Designing a minibinder for a Prevotellaceae HEPN domain-containing protein

The site on this HEPN domain-containing protein from Prevotellaceae mixes aromatic rings and aliphatic side chains with acids, bases and exposed loop backbone. The chemical problem is to cover the oily surface without leaving polar groups cut off from both water and partners. The structures here are models, so every effect on binding is a prediction.

Target sequence: MNSCYANKSDLFIGAAEEINNSTYFYLAVPHSAYYSCFLWMKHLCYSKYGKTENEIKNEVDPTMHGTHEIMAEFIRMRLYDSASKFEEKQRAKEFIAKIGQLKRIRFKADYGEESITITQSMKSIELAKDVLKILKTI

Starting binder, 66 residues with two helices: QDIKFADDAKDLKLELLAVEAELEMLEDDLDYFPDDEESAKKYKKAISFWKEIRDKIKQKLEEAEQ

Folding the sequences together gives this model.
Amino acid sequence: MNSCYANKSDLFIGAAEEINNSTYFYLAVPHSAYYSCFLWMKHLCYSKYGKTENEIKNEVDPTMHGTHEIMAEFIRMRLYDSASKFEEKQRAKEFIAKIGQLKRIRFKADYGEESITITQSMKSIELAKDVLKILKTI
Amino acid sequence: QDIKFADDAKDLKLELLAVEAELEMLEDDLDYFPDDEESAKKYKKAISFWKEIRDKIKQKLEEAEQ
């Protein structure tokens, strides 16, 4: 069943590509790309698994706040726990590595003194698409 | 900061979506680290910056649609 989160996720990765190709506002590209991944994680957690935010939090760390970090860890746990083969366990590692790299580009866009280059903008889209591909296997 | 925004409404709407998404994520980051005053100052500064960017894009979008 498609959810509003899955539909919005497609919107935001498309927006990231369009901003990258049609404007000079590269600073916004990592944000749109990362948000797409976050929305797909919401889709999995809320719509597919039928979990509430509190249930996800309790399975990961009940003392934590902030939803996107908690959801990322919940998804990693599910990818790893459902994996029976080496290749499947590697997807969990790839997910965490790539979403981490994407968050680092987002961090640079938020807090760095330098502008995001087109190379970093294109990398953020590539990372997000790789993360989305993994998320869509779930 | 010398940020150039799009000139047409379609692309301005996409830029606005991205900025509003980042404001939501920054507020989530701030909530994640509620008692770390130094991190809270960083997130609040970023939120203030992106709110200014949001307002500039909204103003430009309004002009483009008039």

Each round mutates the reference, meaning the best binder so far, and is compared with it.

Q: Binder Glu15 lies against target Ile19, Thr23 and Phe25, hydrogen-bonding to Thr23, while binder Tyr32 covers the target loop around His65. Assume E15A+Y32W is introduced. Is binding predicted to drop?

A: Yes, sharply, and no reliable bound structure emerges. Alanine cannot make glutamate's hydrogen bond, and tryptophan may crowd the loop, but either could be responsible.

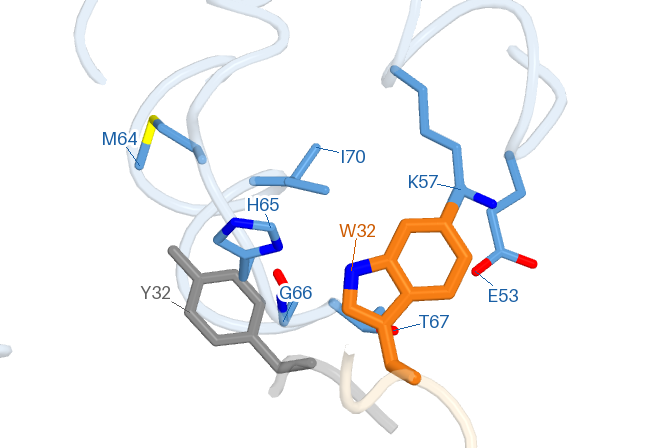
Y32W near target Met64, His65, Gly66 and Thr67, with the old side chain gray, the new one orange and target residues blue. In every panel, a dashed line is a polar contact in that particular model; the description keeps to bonds found in a majority of the models.

Q: Binder Val19 touches target Phe25. Binder Glu22 meets target His31 and forms a salt bridge with Arg106, close to the like-charged Asp110. Is V19I+E22Y predicted to be enhancing, neutral or detrimental?

A: Strongly detrimental, with the binder's placement left uncertain. Both side chains grow, so crowding is plausible, and the salt bridge is no longer possible.

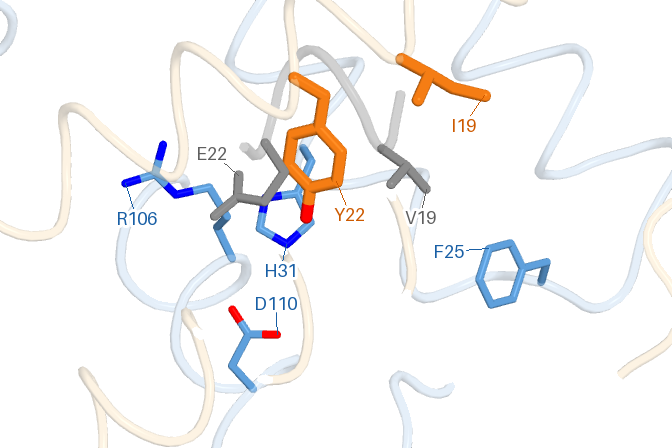
V19I+E22Y with target Phe25, His31, Arg106 and Asp110.

Q: Binder Lys4 grazes target Tyr24 and Phe25, and binder Tyr32 rests on target Met64, His65, Gly66 and Glu69. Is the binder predicted to be worse after K4E+Y32D?

A: Yes, it is, and the model cannot place it with confidence. Trading a ring for an acid may cost packing that this reference needs.

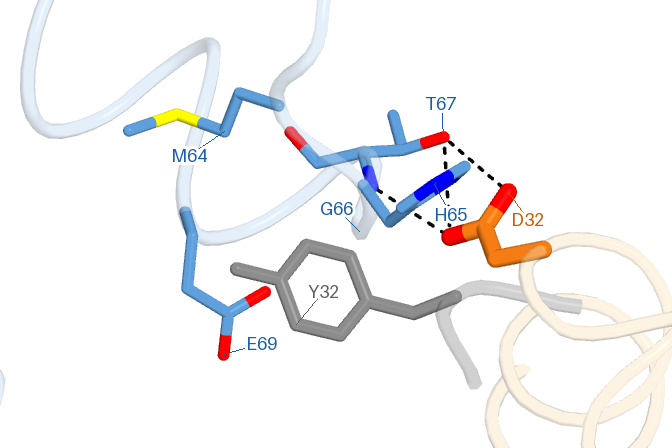
Y32D beside target Met64, His65, Gly66, Thr67 and Glu69.

Q: With binder Lys4 and Tyr32 making those same contacts, does K4R+Y32W undermine the reference's predicted binding?

A: Yes, and the bound arrangement is again unclear. Arginine preserves the charge at a marginal contact, which casts suspicion on tryptophan without isolating it.

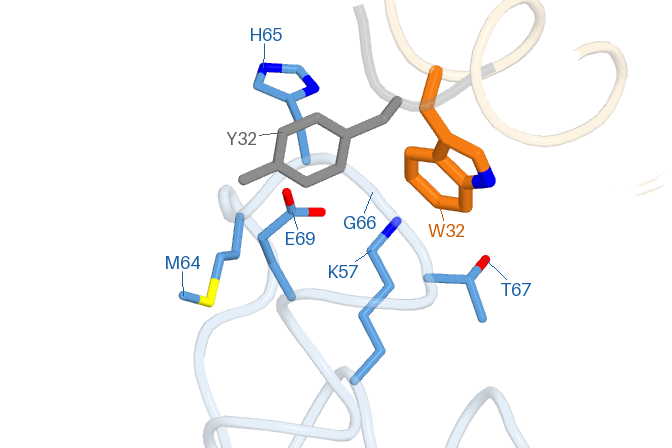
Y32W beside target Lys57, Met64, His65, Gly66 and Glu69.

Q: Binder Met25 nestles among target Tyr34, Tyr35, Phe38 and His68, and binder Tyr32 covers the His65 loop. Does M25R+Y32F send predicted binding up, down or leave it flat?

A: Down, with no dependable pose. Arginine would bring a positive charge into an aromatic pocket near target Arg106, seemingly a greater disturbance than losing tyrosine's hydroxyl.

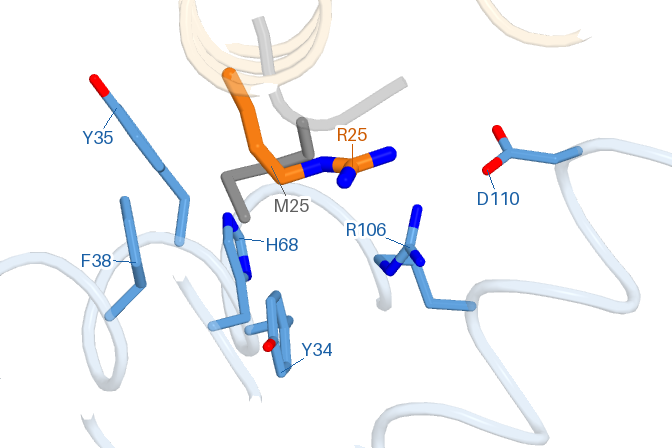
M25R among target Tyr34, Tyr35, Phe38, His68 and Arg106.

Q: Binder Glu15 hydrogen-bonds to target Thr23, whereas binder Glu65 has no lasting target contact. Assume E15Y+E65Q is introduced. Is binding predicted to drop?

A: Yes, and the modelled complex becomes unreliable. Position 15 is the likelier cause, since a rigid ring may not reproduce glutamate's bonding geometry.

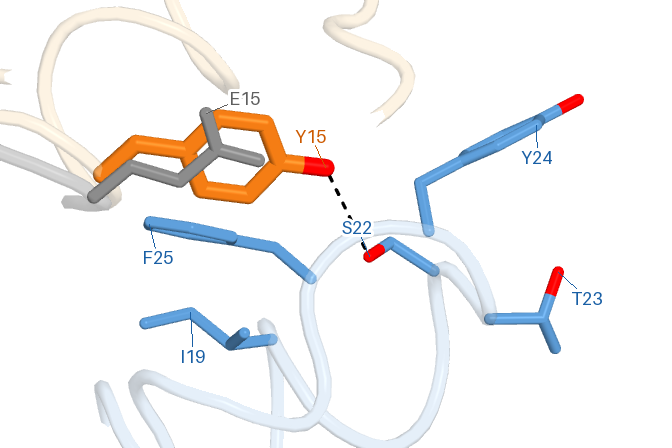
E15Y near target Ile19, Thr23 and Phe25.

Q: Binder Phe5 leans on target Phe25, and binder Leu17 on target Phe12. How is the predicted effect of F5N+L17M classified: enhancing, neutral or detrimental?

A: Highly detrimental, leaving no trustworthy structure. Asparagine gives up an aromatic contact and methionine is more flexible than leucine, so both hydrophobic patches may loosen.

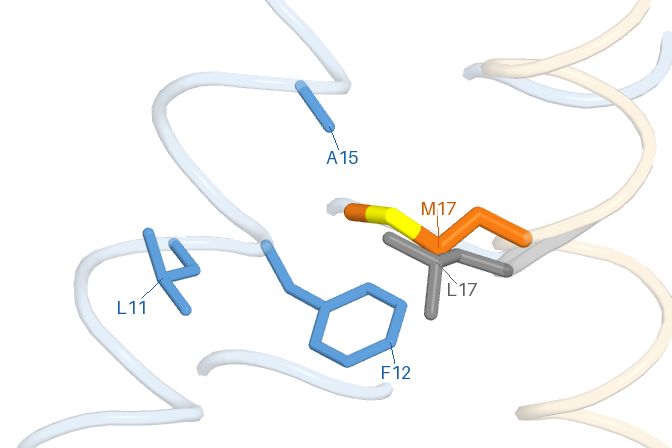
L17M facing target Leu11, Phe12 and Ala15.

Q: Binder Asp31 brushes target His65 and Gly66, and binder Ile53 presses against target Phe25. Does D31E+I53L make a worse binder in the model?

A: Yes, and its position on the target is unresolved. Both mutations are conservative, and the contacts do not explain the loss.

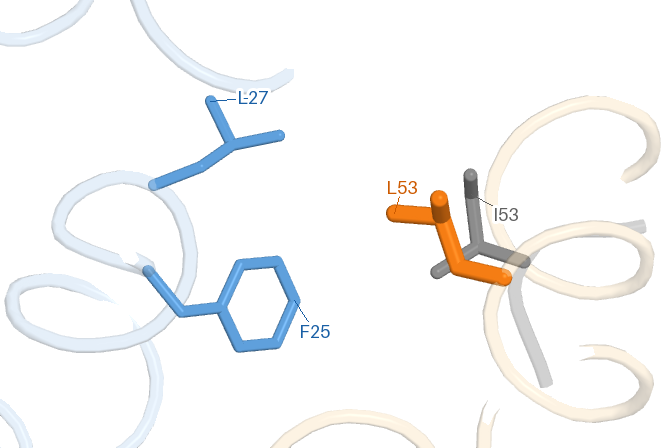
I53L next to target Phe25 and Leu27.

Q: Binder Asp11 touches target Thr23 and sits near the like-charged target Glu18. Is D11S expected to undermine the reference?

A: Yes, and no convincing pose remains. Removing a repulsion might have helped, so charge does not explain this. With so many different mutations unsettling it, the starting interface may simply be marginal.

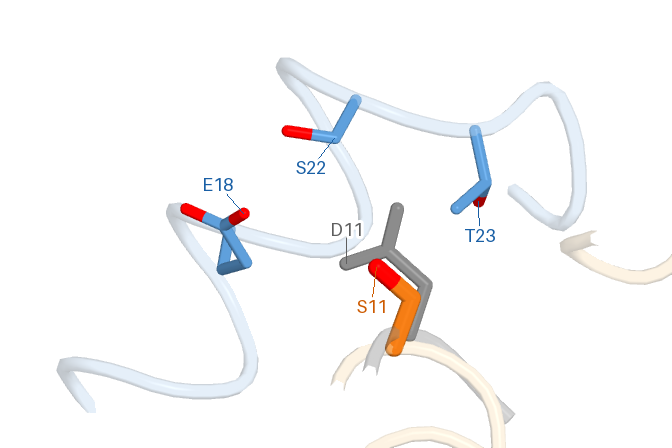
D11S near target Glu18, Ser22 and Thr23.

Q: Binder Glu22 lies by target His31, Arg106 and Asp110, and binder Met25 occupies the aromatic pocket at target Tyr34 and Tyr35. Up, down or flat: what does E22A+M25L do to predicted binding?

A: Up, and this becomes the reference. Ala22 touches target His31, while Leu25 fits against His31, Tyr34, Tyr35 and Arg106. Binder Phe49 also gains contact with target Leu27 and Gly112, though hydrogen bonds to target Tyr35 and the Thr67 backbone are lost. Removing an acid beside target Asp110 may outweigh the lost salt bridge, or leucine may suit the pocket better. The pair shares the credit.

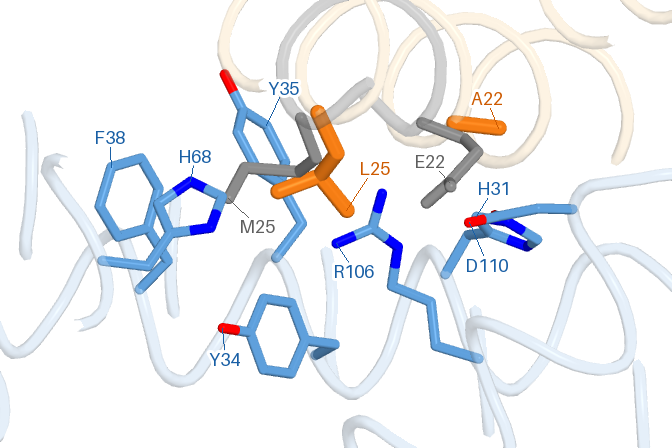
E22A+M25L with target His31, Tyr34, Tyr35, Arg106 and Asp110.

Q: Binder Val19 contacts target Phe25, and binder Tyr32 now rests on target Gly66 and Thr67, hydrogen-bonding to the latter. Assume V19F+Y32S is introduced. Is binding predicted to drop?

A: Yes, steeply, with no secure placement. Phenylalanine may be too large for valine's space, and serine may be a poor partner for the loop.

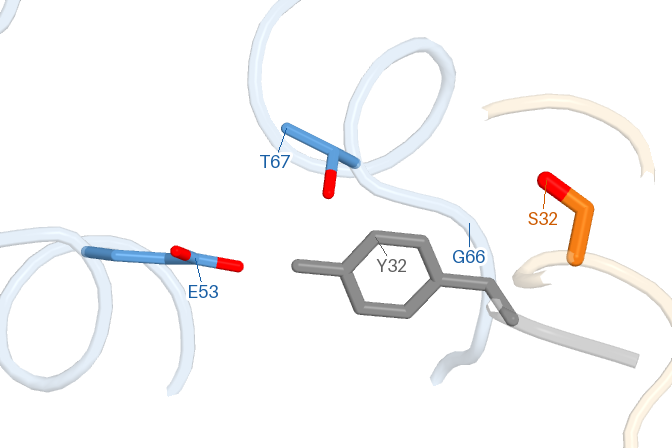
Y32S laid onto the reference's pose, near target Glu53, Gly66 and Thr67.

Q: Binder Glu24 touches target Tyr35, and binder Leu25 sits against target His31, Tyr34, Tyr35 and Arg106. Would E24I+L25S be enhancing, neutral or detrimental in the model?

A: Very detrimental, and the binding mode is uncertain. Serine probably leaves the pocket underfilled, although isoleucine could contribute.

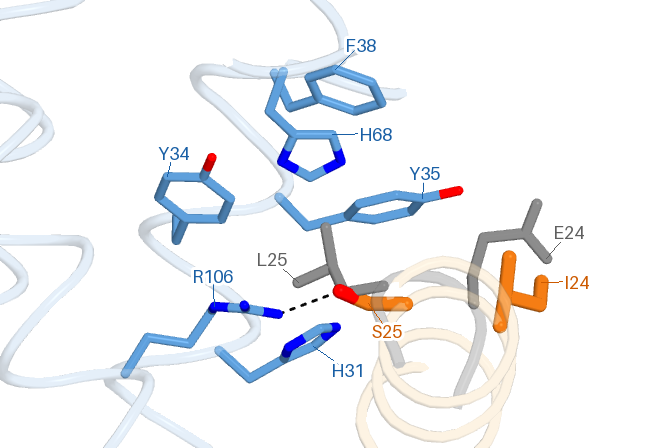
E24I+L25S with target His31, Tyr34, Tyr35 and Arg106.

Q: Binder Lys4 only skims target Tyr24 and Phe25. Is the binder predicted to be worse after K4E alone?

A: No, it is expected to bind about the same, and the reference stays. Glu4 makes no persistent contact, which probably explains why reversing the charge matters little. Elsewhere, binder Asp29 gains a hydrogen bond to target His68.

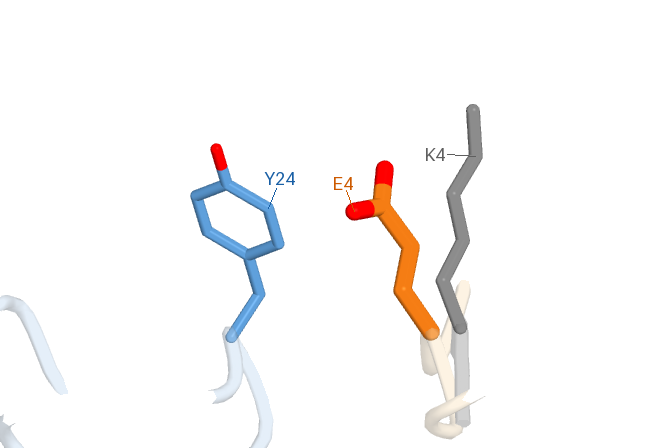
K4E near target Tyr24.

Q: Binder Tyr32 touches target Gly66 and hydrogen-bonds to Thr67. Does Y32D alone undermine the reference's predicted binding?

A: No, it builds on it and is carried forward. Asp32 keeps those contacts and adds a hydrogen bond to the Thr67 backbone, where a short carboxylate is well suited to accept an amide hydrogen. Y32D fared worse alongside K4E in the starting binder, so its benefit may depend on the groundwork of E22A+M25L.

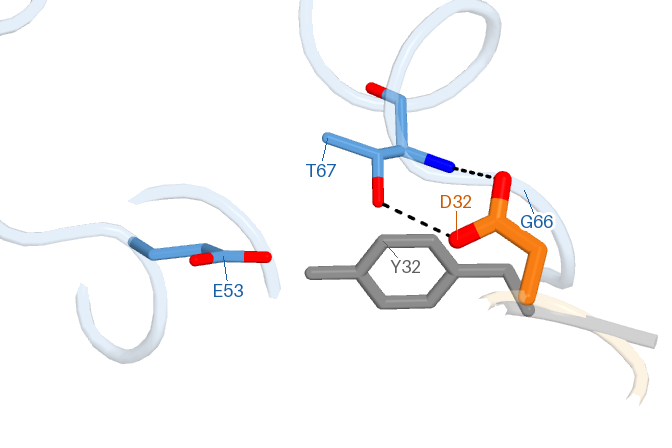
Y32D beside target Glu53, Gly66 and Thr67.

Q: Binder Lys4 hardly reaches target Phe25, while binder Leu14 lies on target Ala15, Glu18 and Ile19. Is predicted binding up, down or flat with K4E+L14Y?

A: Up, and both mutations join the reference. Glu4 remains peripheral, and Tyr14 covers target Ala15 and Glu18. Binder Lys10 gains a salt bridge to target Glu18, although binder Asp11 also nears that acid, and binder Leu17 reaches target Ala15. Since K4E was neutral earlier, tyrosine is the likelier contributor, perhaps because a ring with a polar tip suits this partly charged surface.

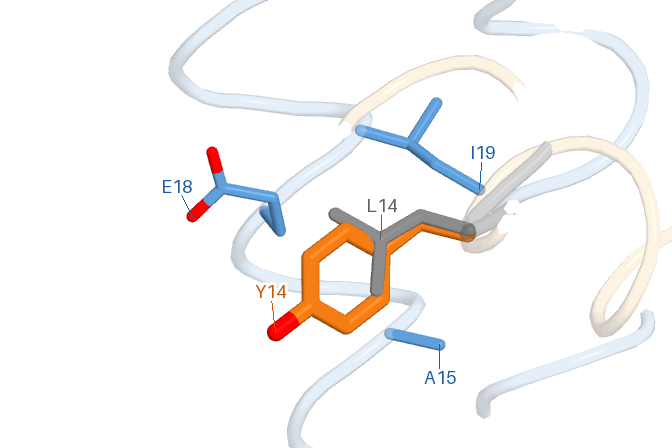
L14Y against target Ala15, Glu18 and Ile19.

Q: Binder Asp2 has no consistent target contact, and binder Ile57 just brushes target Phe25. Assume D2N+I57L is introduced. Is binding predicted to drop?

A: No, it is predicted to stay level, and neither mutation is kept. Asn2 and Leu57 remain just as peripheral, so the interface presumably changes little.

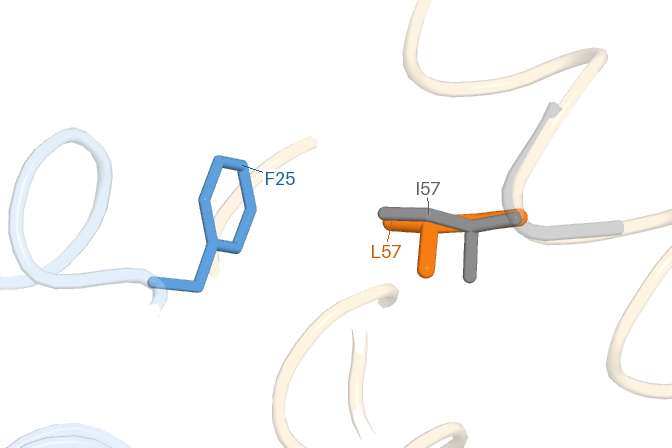
I57L near target Phe25.

Q: Binder Phe5 contacts target Phe25, and binder Lys42 lies along target Tyr111. Is F5Q+K42E computed to be enhancing, neutral or detrimental?

A: Detrimental. Glu42 still touches target Tyr111, but Gln5 loses steady contact, and binder Glu15 slips off target Ile19. As with F5N, the missing ring is a plausible cause, though neither mutation is tested alone.

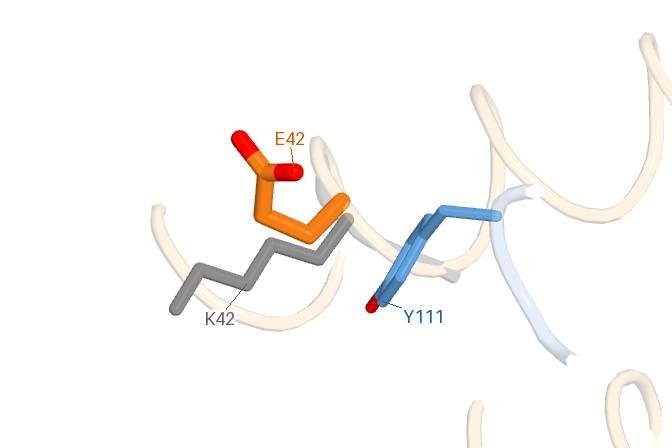
K42E beside target Tyr111.

Q: Binder Tyr14 covers target Ala15 and Glu18, and binder Leu25 is surrounded by target His31, Tyr34, Tyr35, His68 and Arg106. Is the binder predicted to be worse after Y14W+L25E?

A: Yes, much worse. Glu25 hydrogen-bonds to target His31 and the Tyr35 backbone and forms a salt bridge with Arg106, but these may not repay the cost of stripping water from a carboxylate. Trp14 reaches target Leu11, while binder Lys10 loses its salt bridge, so either mutation could hurt.

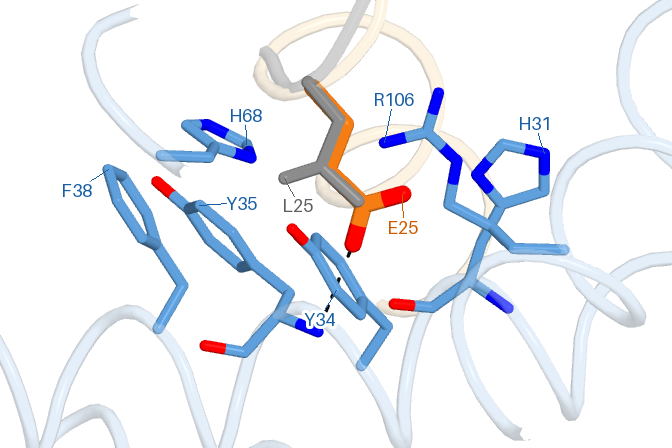
L25E among target His31, Tyr34, Tyr35 and Arg106.

Q: Binder Glu15 spans target Ile19, Thr23 and Phe25 with a hydrogen bond to Thr23, and binder Phe33 touches target His65. Does E15I+F33W undermine what the reference is predicted to do well?

A: Yes, it does. Ile15 and Trp33 keep the same packing partners, but the Thr23 hydrogen bond disappears, along with binder Lys10's salt bridge and binder Val19's contact with target Phe25. Losing that hydrogen bond would also fit the results with alanine and tyrosine at position 15, all tested in pairs.

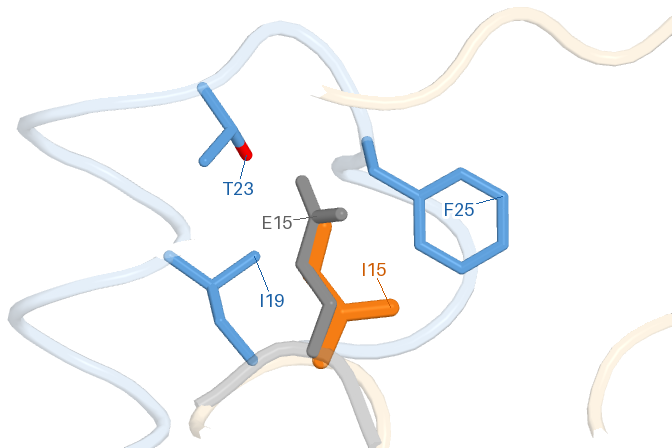
E15I against target Ile19, Thr23 and Phe25.

The best design overall carries K4E+L14Y+E22A+M25L+Y32D. It is predicted to bind far better than the starting binder, with a confidently modelled interface.

Final sequence: QDIEFADDAKDLKYELLAVEAALELLEDDLDDFPDDEESAKKYKKAISFWKEIRDKIKQKLEEAEQ

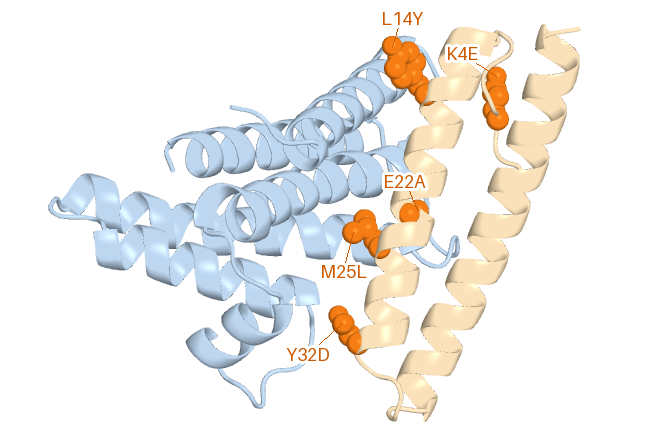
The whole final complex, with the target pale blue, the binder pale orange and side chains that differ from the start shown as orange spheres.

The predictions favor a binder with a nonpolar center and well-placed polar groups around it. On the first helix, that means leucine at 25 against target Tyr34 and Tyr35, paired with a small alanine at 22 over target His31. Binder Leu17 and Ala21 cover target Phe12. Binder Phe5, Val19, Trp50 and Ile53 gather around target Phe25, while Phe49 spans target Leu27 and Tyr111, although Trp50 and Phe49 are never varied.

Among polar contacts, the models favor binder Asp32 at the target Thr67 backbone, Glu15 bonded to target Thr23, and Tyr14 over target Ala15 and Glu18. Binder Lys10 and Asp29 add salt bridges to target Glu18 and Arg106. Binder positions 2, 4 and 57 appear tolerant. Judging mostly from paired mutations, it seems best to avoid charged or small polar residues at 25, extra bulk at 19 or 22, and the loss of Phe5, Asp11 or Glu15.